Biochemist: The target is an acylphosphatase from Alphaproteobacteria: MTAHRTAHVLIHGRVQGVSFRAWTQHQAQLHGLKGWVRNRRDGTVEAVFSGPEDLVKVMLKACHEGPGGSRVEKVEILDQGDPDHDFSSRFEIRETA

The starting nanobody, numbered sequentially along its chain, is: EVQLVESGGGLVQPGGSLRLSCAASGFLLRKRLMSWVRQAPGKGLEWIGRISVDASPYYNPSLKSLVTISRDNSKNTLYLQMNSLRAEDTATYYCARNAPGSSPRSNIWGQGTTVTVSS

Co-folded model of the target and the binder:
Amino acid sequence: MTAHRTAHVLIHGRVQGVSFRAWTQHQAQLHGLKGWVRNRRDGTVEAVFSGPEDLVKVMLKACHEGPGGSRVEKVEILDQGDPDHDFSSRFEIRETA
Amino acid sequence: EVQLVESGGGLVQPGGSLRLSCAASGFLLRKRLMSWVRQAPGKGLEWIGRISVDASPYYNPSLKSLVTISRDNSKNTLYLQMNSLRAEDTATYYCARNAPGSSPRSNIWGQGTTVTVSS
């Protein structure tokens, strides 16, 4: 059986205003991951990645580096587990919350 | 099978302290985002705070100085420490497990434990 996981994270650091959301969408789509990314008003980037466990791990590792121009200080795992809801077929950028 | 059971509520005097417990069964607390929420009599739900898988707490700013969320992974139990209690802290307190990446409406709730702050 293929292990599927959903990870919900907050990314801390100099991560807004540096194309982090567009970079995240591109990377997630390259790995075939579902989910979404958005800015938070507290200065963090919030993301959900859902798909094969190995690819979710690869994506989380990539988030520790981020795009050029960013400085990621921490990738905080808020929640993780088996998928329990449907995501859009495309990785989304959501409104700032 | 998944169950959350709150305990530790009761009558406490203003200025007092109380620690609430939330025992989880059917899943491991250390793997899930967990929250505390309260509901005062006749009022809506008020979010107190959460603790992430990385054990990083985040609190409602209006309650931040009064509460501490922690967990004991060996007992699979979540805690809410409350200090300097006031009459307006009288409420039923619930712990909740969030679904990954979903809204609070998707949470799994305990039955609640009642705290009364009165002279």

Structural biologist: All the structures and outcomes we discuss are computed predictions, plausible but unverified by measurement.

Biochemist: I'm deciding whether to order the nanobody's L33R variant. Does it bind better or worse than the starting design?

Structural biologist: Worse; predicted binding drops. Leu33 in CDR1 rests against target Leu78 and Asp79, with a backbone hydrogen bond to the latter. Arginine yields no reliable pose, perhaps because its charge suits Leu78 poorly. The starting design remains the incumbent, our best so far.

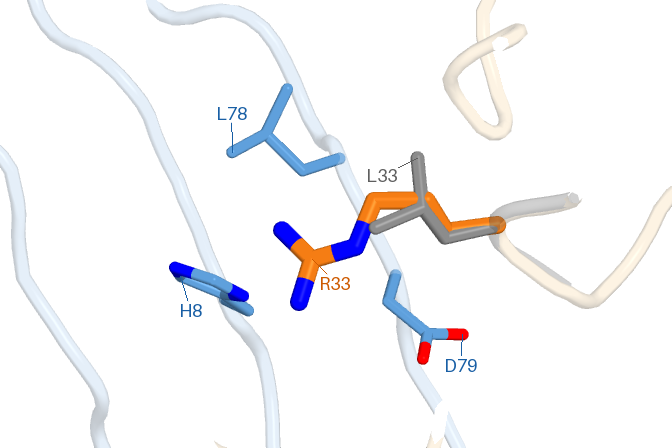
L33R is overlaid on the earlier pose, with the old side chain gray, the new one orange, and target His8, Leu78 and Asp79 blue. Throughout, dashed lines are the polar contacts of just the one model drawn; the text follows the consensus of the predictions, so the two can differ.

Biochemist: How does R32K+L33I+G101D affect recognition of the target?

Structural biologist: Predicted recognition suffers. In the incumbent, Arg32 forms a salt bridge with target Asp79, Leu33 lies against target Leu78, and Gly101 only grazes the surface. This design cannot be placed with confidence, and no single replacement can take the blame.

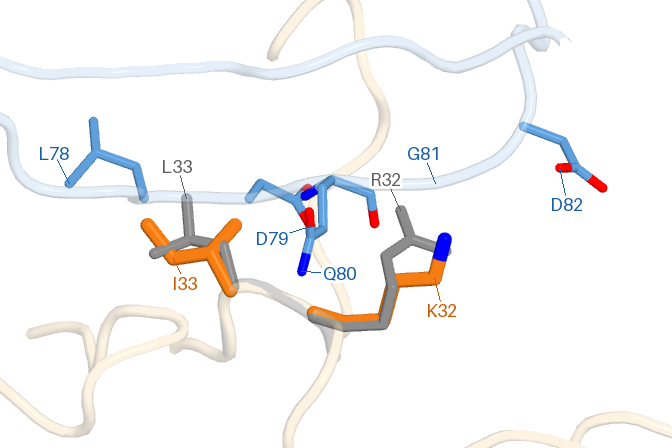
L33I and R32K are overlaid near target Leu78, Asp79 and Gly81.

Biochemist: I need a binder at least as good as the incumbent. Does S52V+V53L clear that bar?

Structural biologist: No, it is predicted to fall short. In CDR2, Ser52 hydrogen-bonds to target Glu76, while Val53 pairs its backbone with target Ile77 and Leu78. Losing the hydroxyl or adding bulk could disturb this close approach, but the new pose is too uncertain to tell.

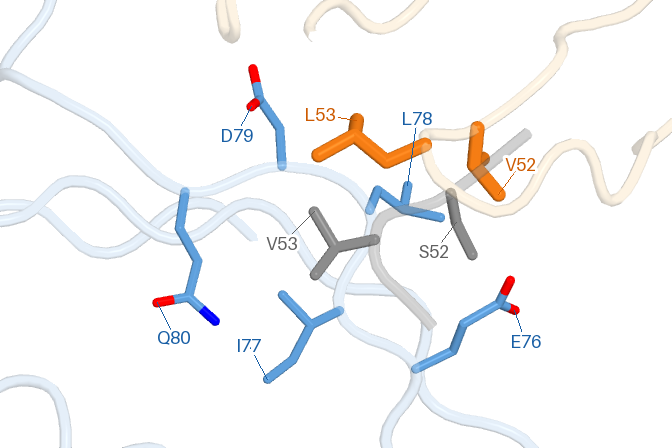
S52V+V53L is shown with target Glu76 through Gln80.

Biochemist: Is the nanobody a worse binder after V53A+P57T?

Structural biologist: No, it is predicted to bind far better. Ala53 keeps the backbone bonds to target Ile77 and Leu78. Binder Arg50 gains a salt bridge to target Glu76, Leu33 a backbone bond to Leu78, and Arg32 contact with Gly81, though some packing against target Asp79 goes. A smaller side chain may let CDR2 settle against the strand. Position 57 makes no lasting contact, but losing proline could reshape the loop, so credit belongs to the pair. This becomes the incumbent.

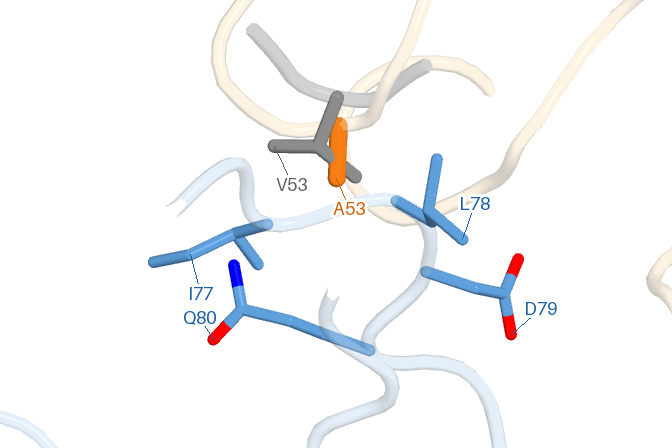
V53A is shown with target Ile77 through Gln80.

Biochemist: Is it fair to say that P100F outperforms the incumbent?

Structural biologist: No, it underperforms in the prediction. Pro100 in CDR3 only skims target His8 and His85, whereas phenylalanine meets Thr6, Asp79, Gln80, Gly81 and Asp84. But the pose shifts: binder Leu33 loses its backbone bond to target Leu78, and binder Asp54 approaches the similarly charged target Glu76. Those costs may outweigh the added packing here.

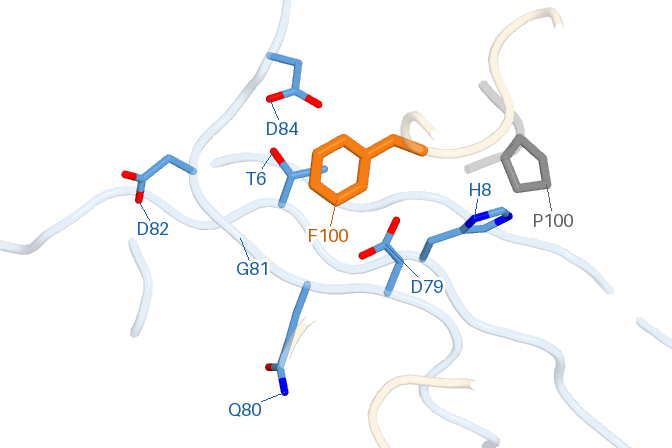
P100F is shown in the new pose near target Thr6, Asp79 and Asp84.

Biochemist: Tell me whether L33F raises binding.

Structural biologist: It doesn't; it lowers predicted binding. Phe33 retains the backbone bonds to target Leu78 and Asp79 and adds packing against His8 and Asp79. These contacts don't explain the loss.

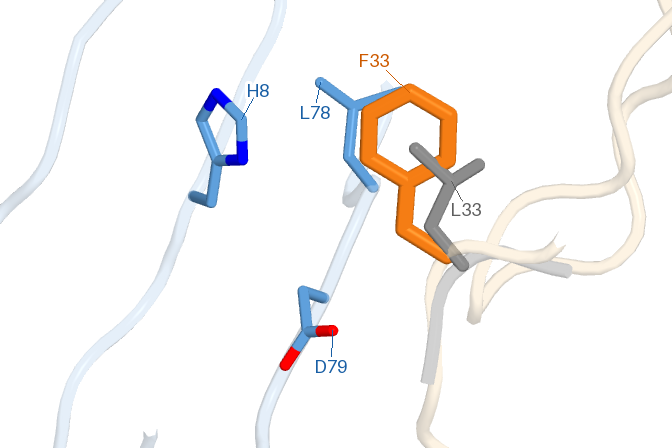
L33F is shown with target His8, Leu78 and Asp79.

Biochemist: Would S52Y+S102L+S106Q bind better or worse than the incumbent?

Structural biologist: Far worse; expected binding drops sharply, and no dependable pose emerges. The incumbent's Ser52 hydrogen-bonds to target Glu76 and its Ser106 to target Asp84, while Ser102 hardly reaches the surface. Tyrosine may be too large beside the strand, although the CDR3 replacements could also contribute.

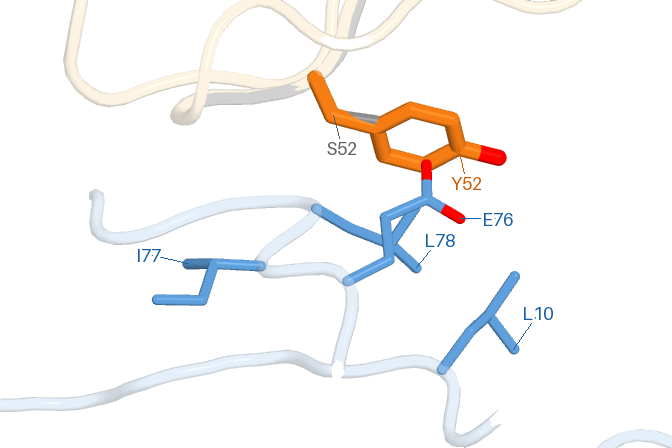
S52Y is overlaid near target Leu10, Glu76, Ile77 and Leu78.

Biochemist: Help me understand what S103I does to recognition.

Structural biologist: Modelled recognition improves. Ser103 in CDR3 has no stable partner, whereas isoleucine lies against target His8, Leu10, Glu46 and Leu78. Its branched hydrocarbon probably covers the two leucines on the face of the sheet, which a small polar serine does poorly. This design becomes the incumbent.

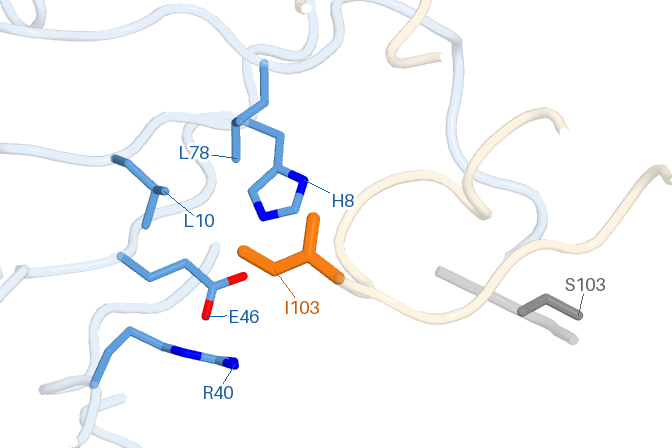
S103I is shown in the new pose with target His8, Leu10, Glu46 and Leu78.

Biochemist: Does D54K at least match the incumbent?

Structural biologist: No, it is predicted to fall far short. Asp54 in CDR2 touches target Glu76 and hydrogen-bonds to the backbone of target Ile77 through both its main chain and side chain. Lysine might look attractive beside a glutamate, but gives no credible pose. Its side chain cannot accept a hydrogen bond, which may matter more here than charge.

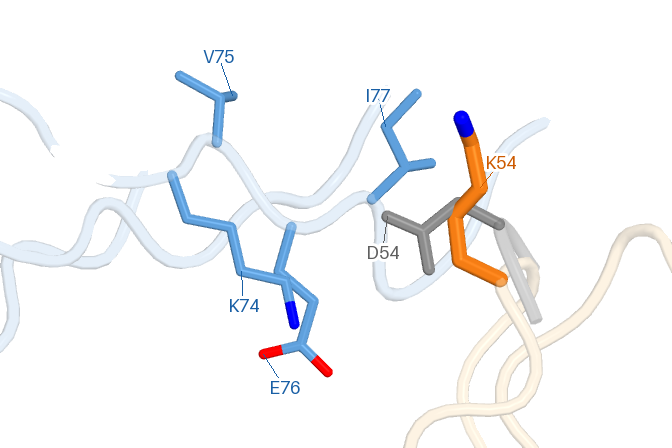
D54K is shown with target Lys74 through Ile77.

Biochemist: Does R50E make a worse binder than the incumbent?

Structural biologist: Yes, it is expected to bind far worse. Arg50 in CDR2 forms a salt bridge with target Glu76 and leans on Leu78. The new design has no trustworthy placement; reversing the charge probably turns attraction into repulsion.

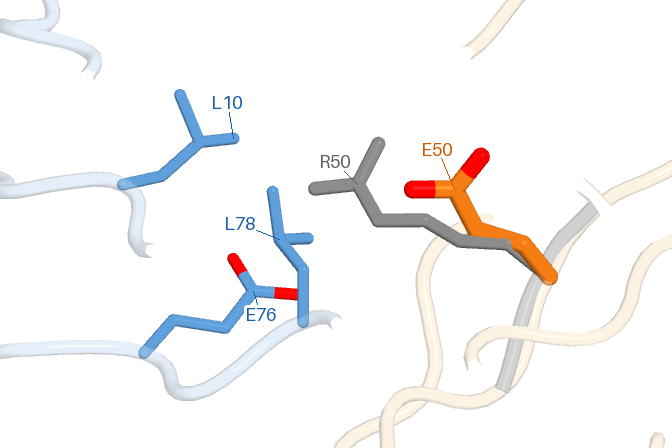
R50E is overlaid near target Leu10, Glu76 and Leu78.

Biochemist: Can I say that K31R+A99K+P100F outperforms the incumbent?

Structural biologist: Yes, it does in the prediction. Arg31 keeps the backbone pairing with target Gln80 and adds a side-chain hydrogen bond to that backbone. Lys99 forms a salt bridge with target Asp84, where alanine has no regular partner. Position 100 trades target Asp82 and Pro83 for His8. Since P100F alone loses in an earlier background, its value may depend on its neighbours, or the other replacements may compensate. All three carry forward.

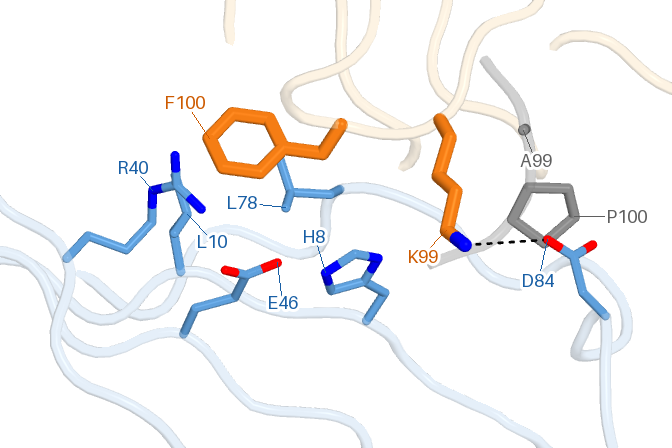
A99K and P100F are shown in the new pose near target His8, Leu78 and Asp84.

Biochemist: Does F100N raise binding?

Structural biologist: It doesn't; computed binding falls. Asn100 gives up the ring's contact with target His8 and instead touches Gly81, hydrogen-bonding to its backbone. That polar contact apparently cannot make up for the aromatic packing, so Phe100 stays.

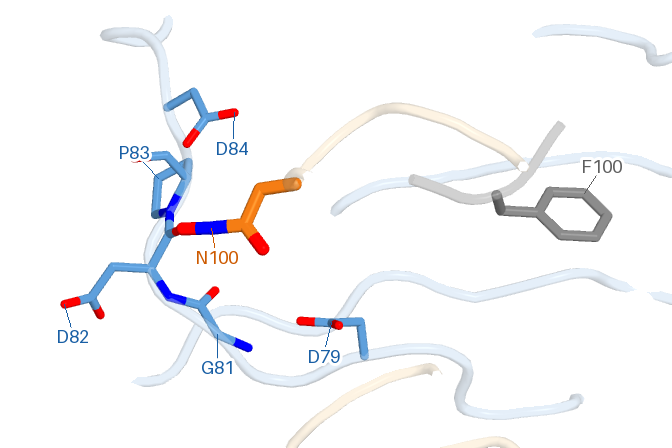
F100N is shown in the new pose near target Asp79, Gly81 and Asp82.

Biochemist: Suppose I order S56D+F100N. Is it better or worse than the incumbent?

Structural biologist: Far worse, by prediction. Binder Ser56 hydrogen-bonds to target Lys74. Aspartate makes that a salt bridge, but also puts negative charge beside target Glu76. The pose shifts, the binder's Arg50 loses its bridge to Glu76, and Asn100 merely brushes target His8. F100N alone costs less, suggesting that Asp56 adds harm, plausibly through repulsion.

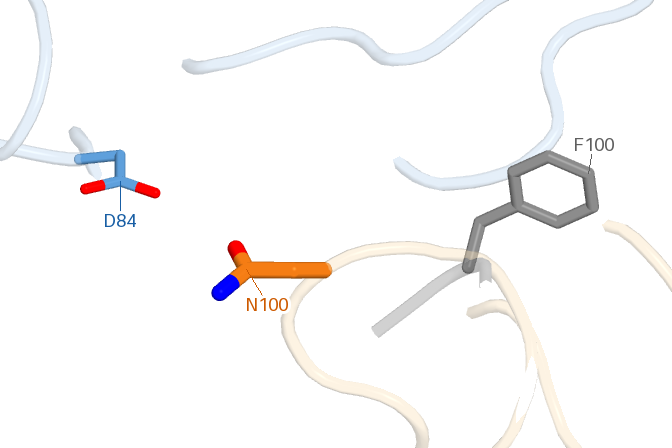
F100N is shown in the new pose with target Asp84.

Biochemist: What happens to recognition with S52M+Y58W?

Structural biologist: Predicted recognition suffers greatly. Met52 still touches target Leu78 but loses serine's hydrogen bond to Glu76, and Trp58 lacks tyrosine's contact with target His12. In CDR1, Arg31 gains some packing, but Arg32 loses its own and Leu33 loses its backbone bond to target Leu78. This fits a need for serine at 52, without isolating it.

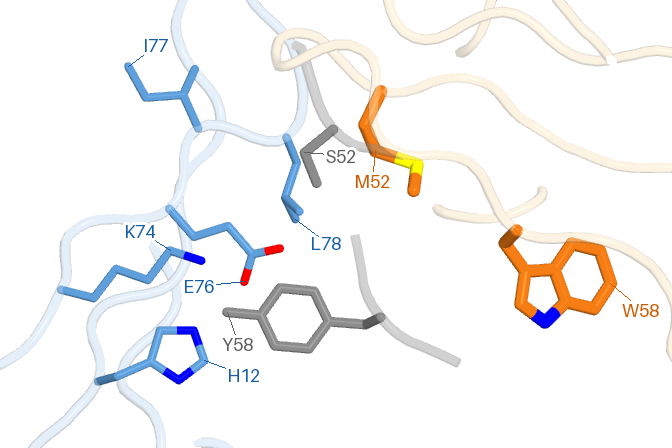
S52M+Y58W is shown with target His12, Glu76 and Leu78.

Biochemist: With the incumbent as the bar, does P104T clear it?

Structural biologist: Yes, and it is predicted to surpass it. Pro104 in CDR3 has no persistent contact, and threonine only grazes target Arg40, so its contacts explain little. Removing proline's constraint may help the loop settle. This becomes the incumbent.

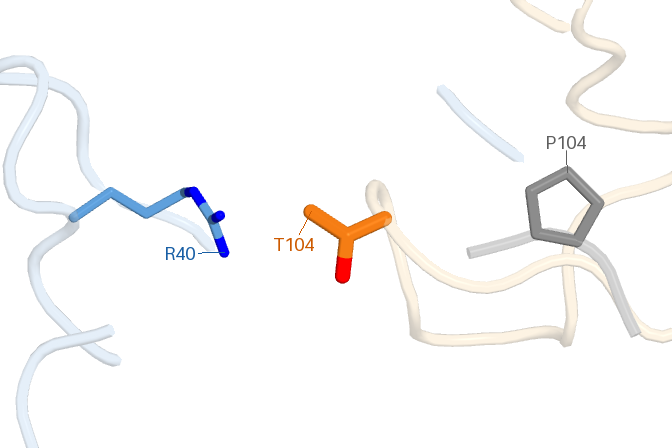
P104T is shown in the new pose with target Arg40.

Biochemist: Is binding worse after R32Y+F100L?

Structural biologist: Yes, modelled binding is far worse. The incumbent's Arg32 forms a salt bridge with target Asp79, and its Phe100 now nestles among target Thr6, His8, Val48 and Asp79 through Pro83. Neither Tyr32 nor Leu100 holds a contact, and the pose moves. Losing the charge, the ring or both could be responsible.

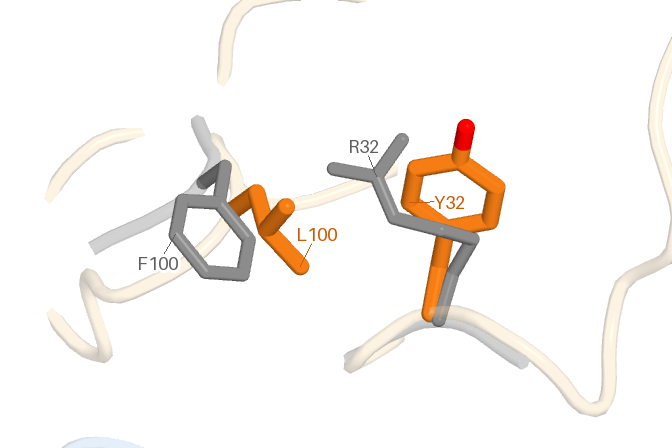
R32Y+F100L is shown in the new pose, with no target residue close enough to draw.

Biochemist: Is it accurate to say that S56T+N98H outperforms the incumbent?

Structural biologist: No, predicted performance is on par. Thr56 keeps a hydroxyl and the hydrogen bond to target Lys74, while binder position 98 remains at the fringe of target Asp79. Binder Arg50 loses its salt bridge, Leu33 loses a backbone bond, and Asp54 nears target Glu76, so the contacts don't fully explain the tie. The incumbent stays.

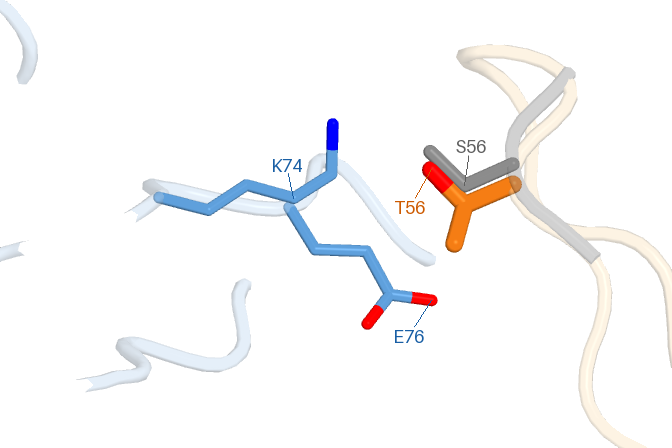
S56T is shown with target Lys74 and Glu76.

Biochemist: Which design is best overall?

Structural biologist: The one carrying K31R+V53A+P57T+A99K+P100F+S103I+P104T. Its interface is confidently modelled, and it is predicted to bind far better than the start. Its sequence is: EVQLVESGGGLVQPGGSLRLSCAASGFLLRRRLMSWVRQAPGKGLEWIGRISADASTYYNPSLKSLVTISRDNSKNTLYLQMNSLRAEDTATYYCARNKFGSITRSNIWGQGTTVTVSS

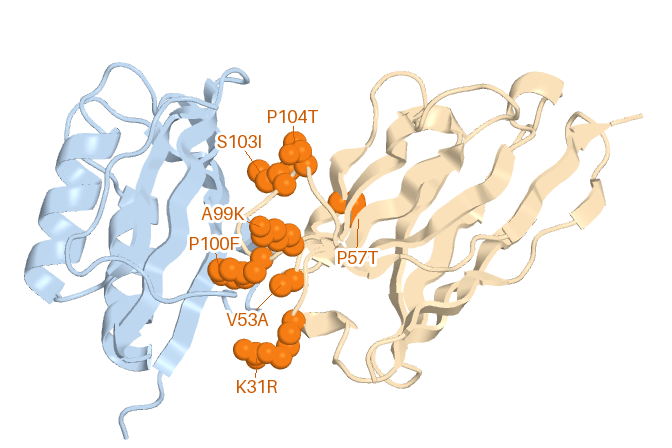
The final complex has the target pale blue, the binder pale orange, and side chains that differ from the start as orange spheres.

Biochemist: So what does this target want from a binder?

Structural biologist: The predictions favor backbone pairing along target Ile77 to Gln80, supplied by binder Arg31, Leu33, Ala53 and Asp54. Around that, they favor arginines at binder positions 32 and 50 facing target Asp79 and Glu76, small hydroxyl side chains at 52 and 56 for target Glu76 and Lys74, and a hydrogen-bond acceptor at 54.

In CDR3, they favor hydrophobic Ile103 over target Leu10 and Leu78 and, in the later loop context, aromatic Phe100 near target His8. Threonine beats proline at 104. Binder Arg31, Ala53, Thr57 and Lys99 are supported only in combinations.

They argue against reversing the charge at binder position 50 or 54, placing an acid at 56, and replacing Leu33 with arginine or phenylalanine. Every design with more bulk at 52 or 53 also loses, though always with several replacements at once, so keeping both small is the safer reading.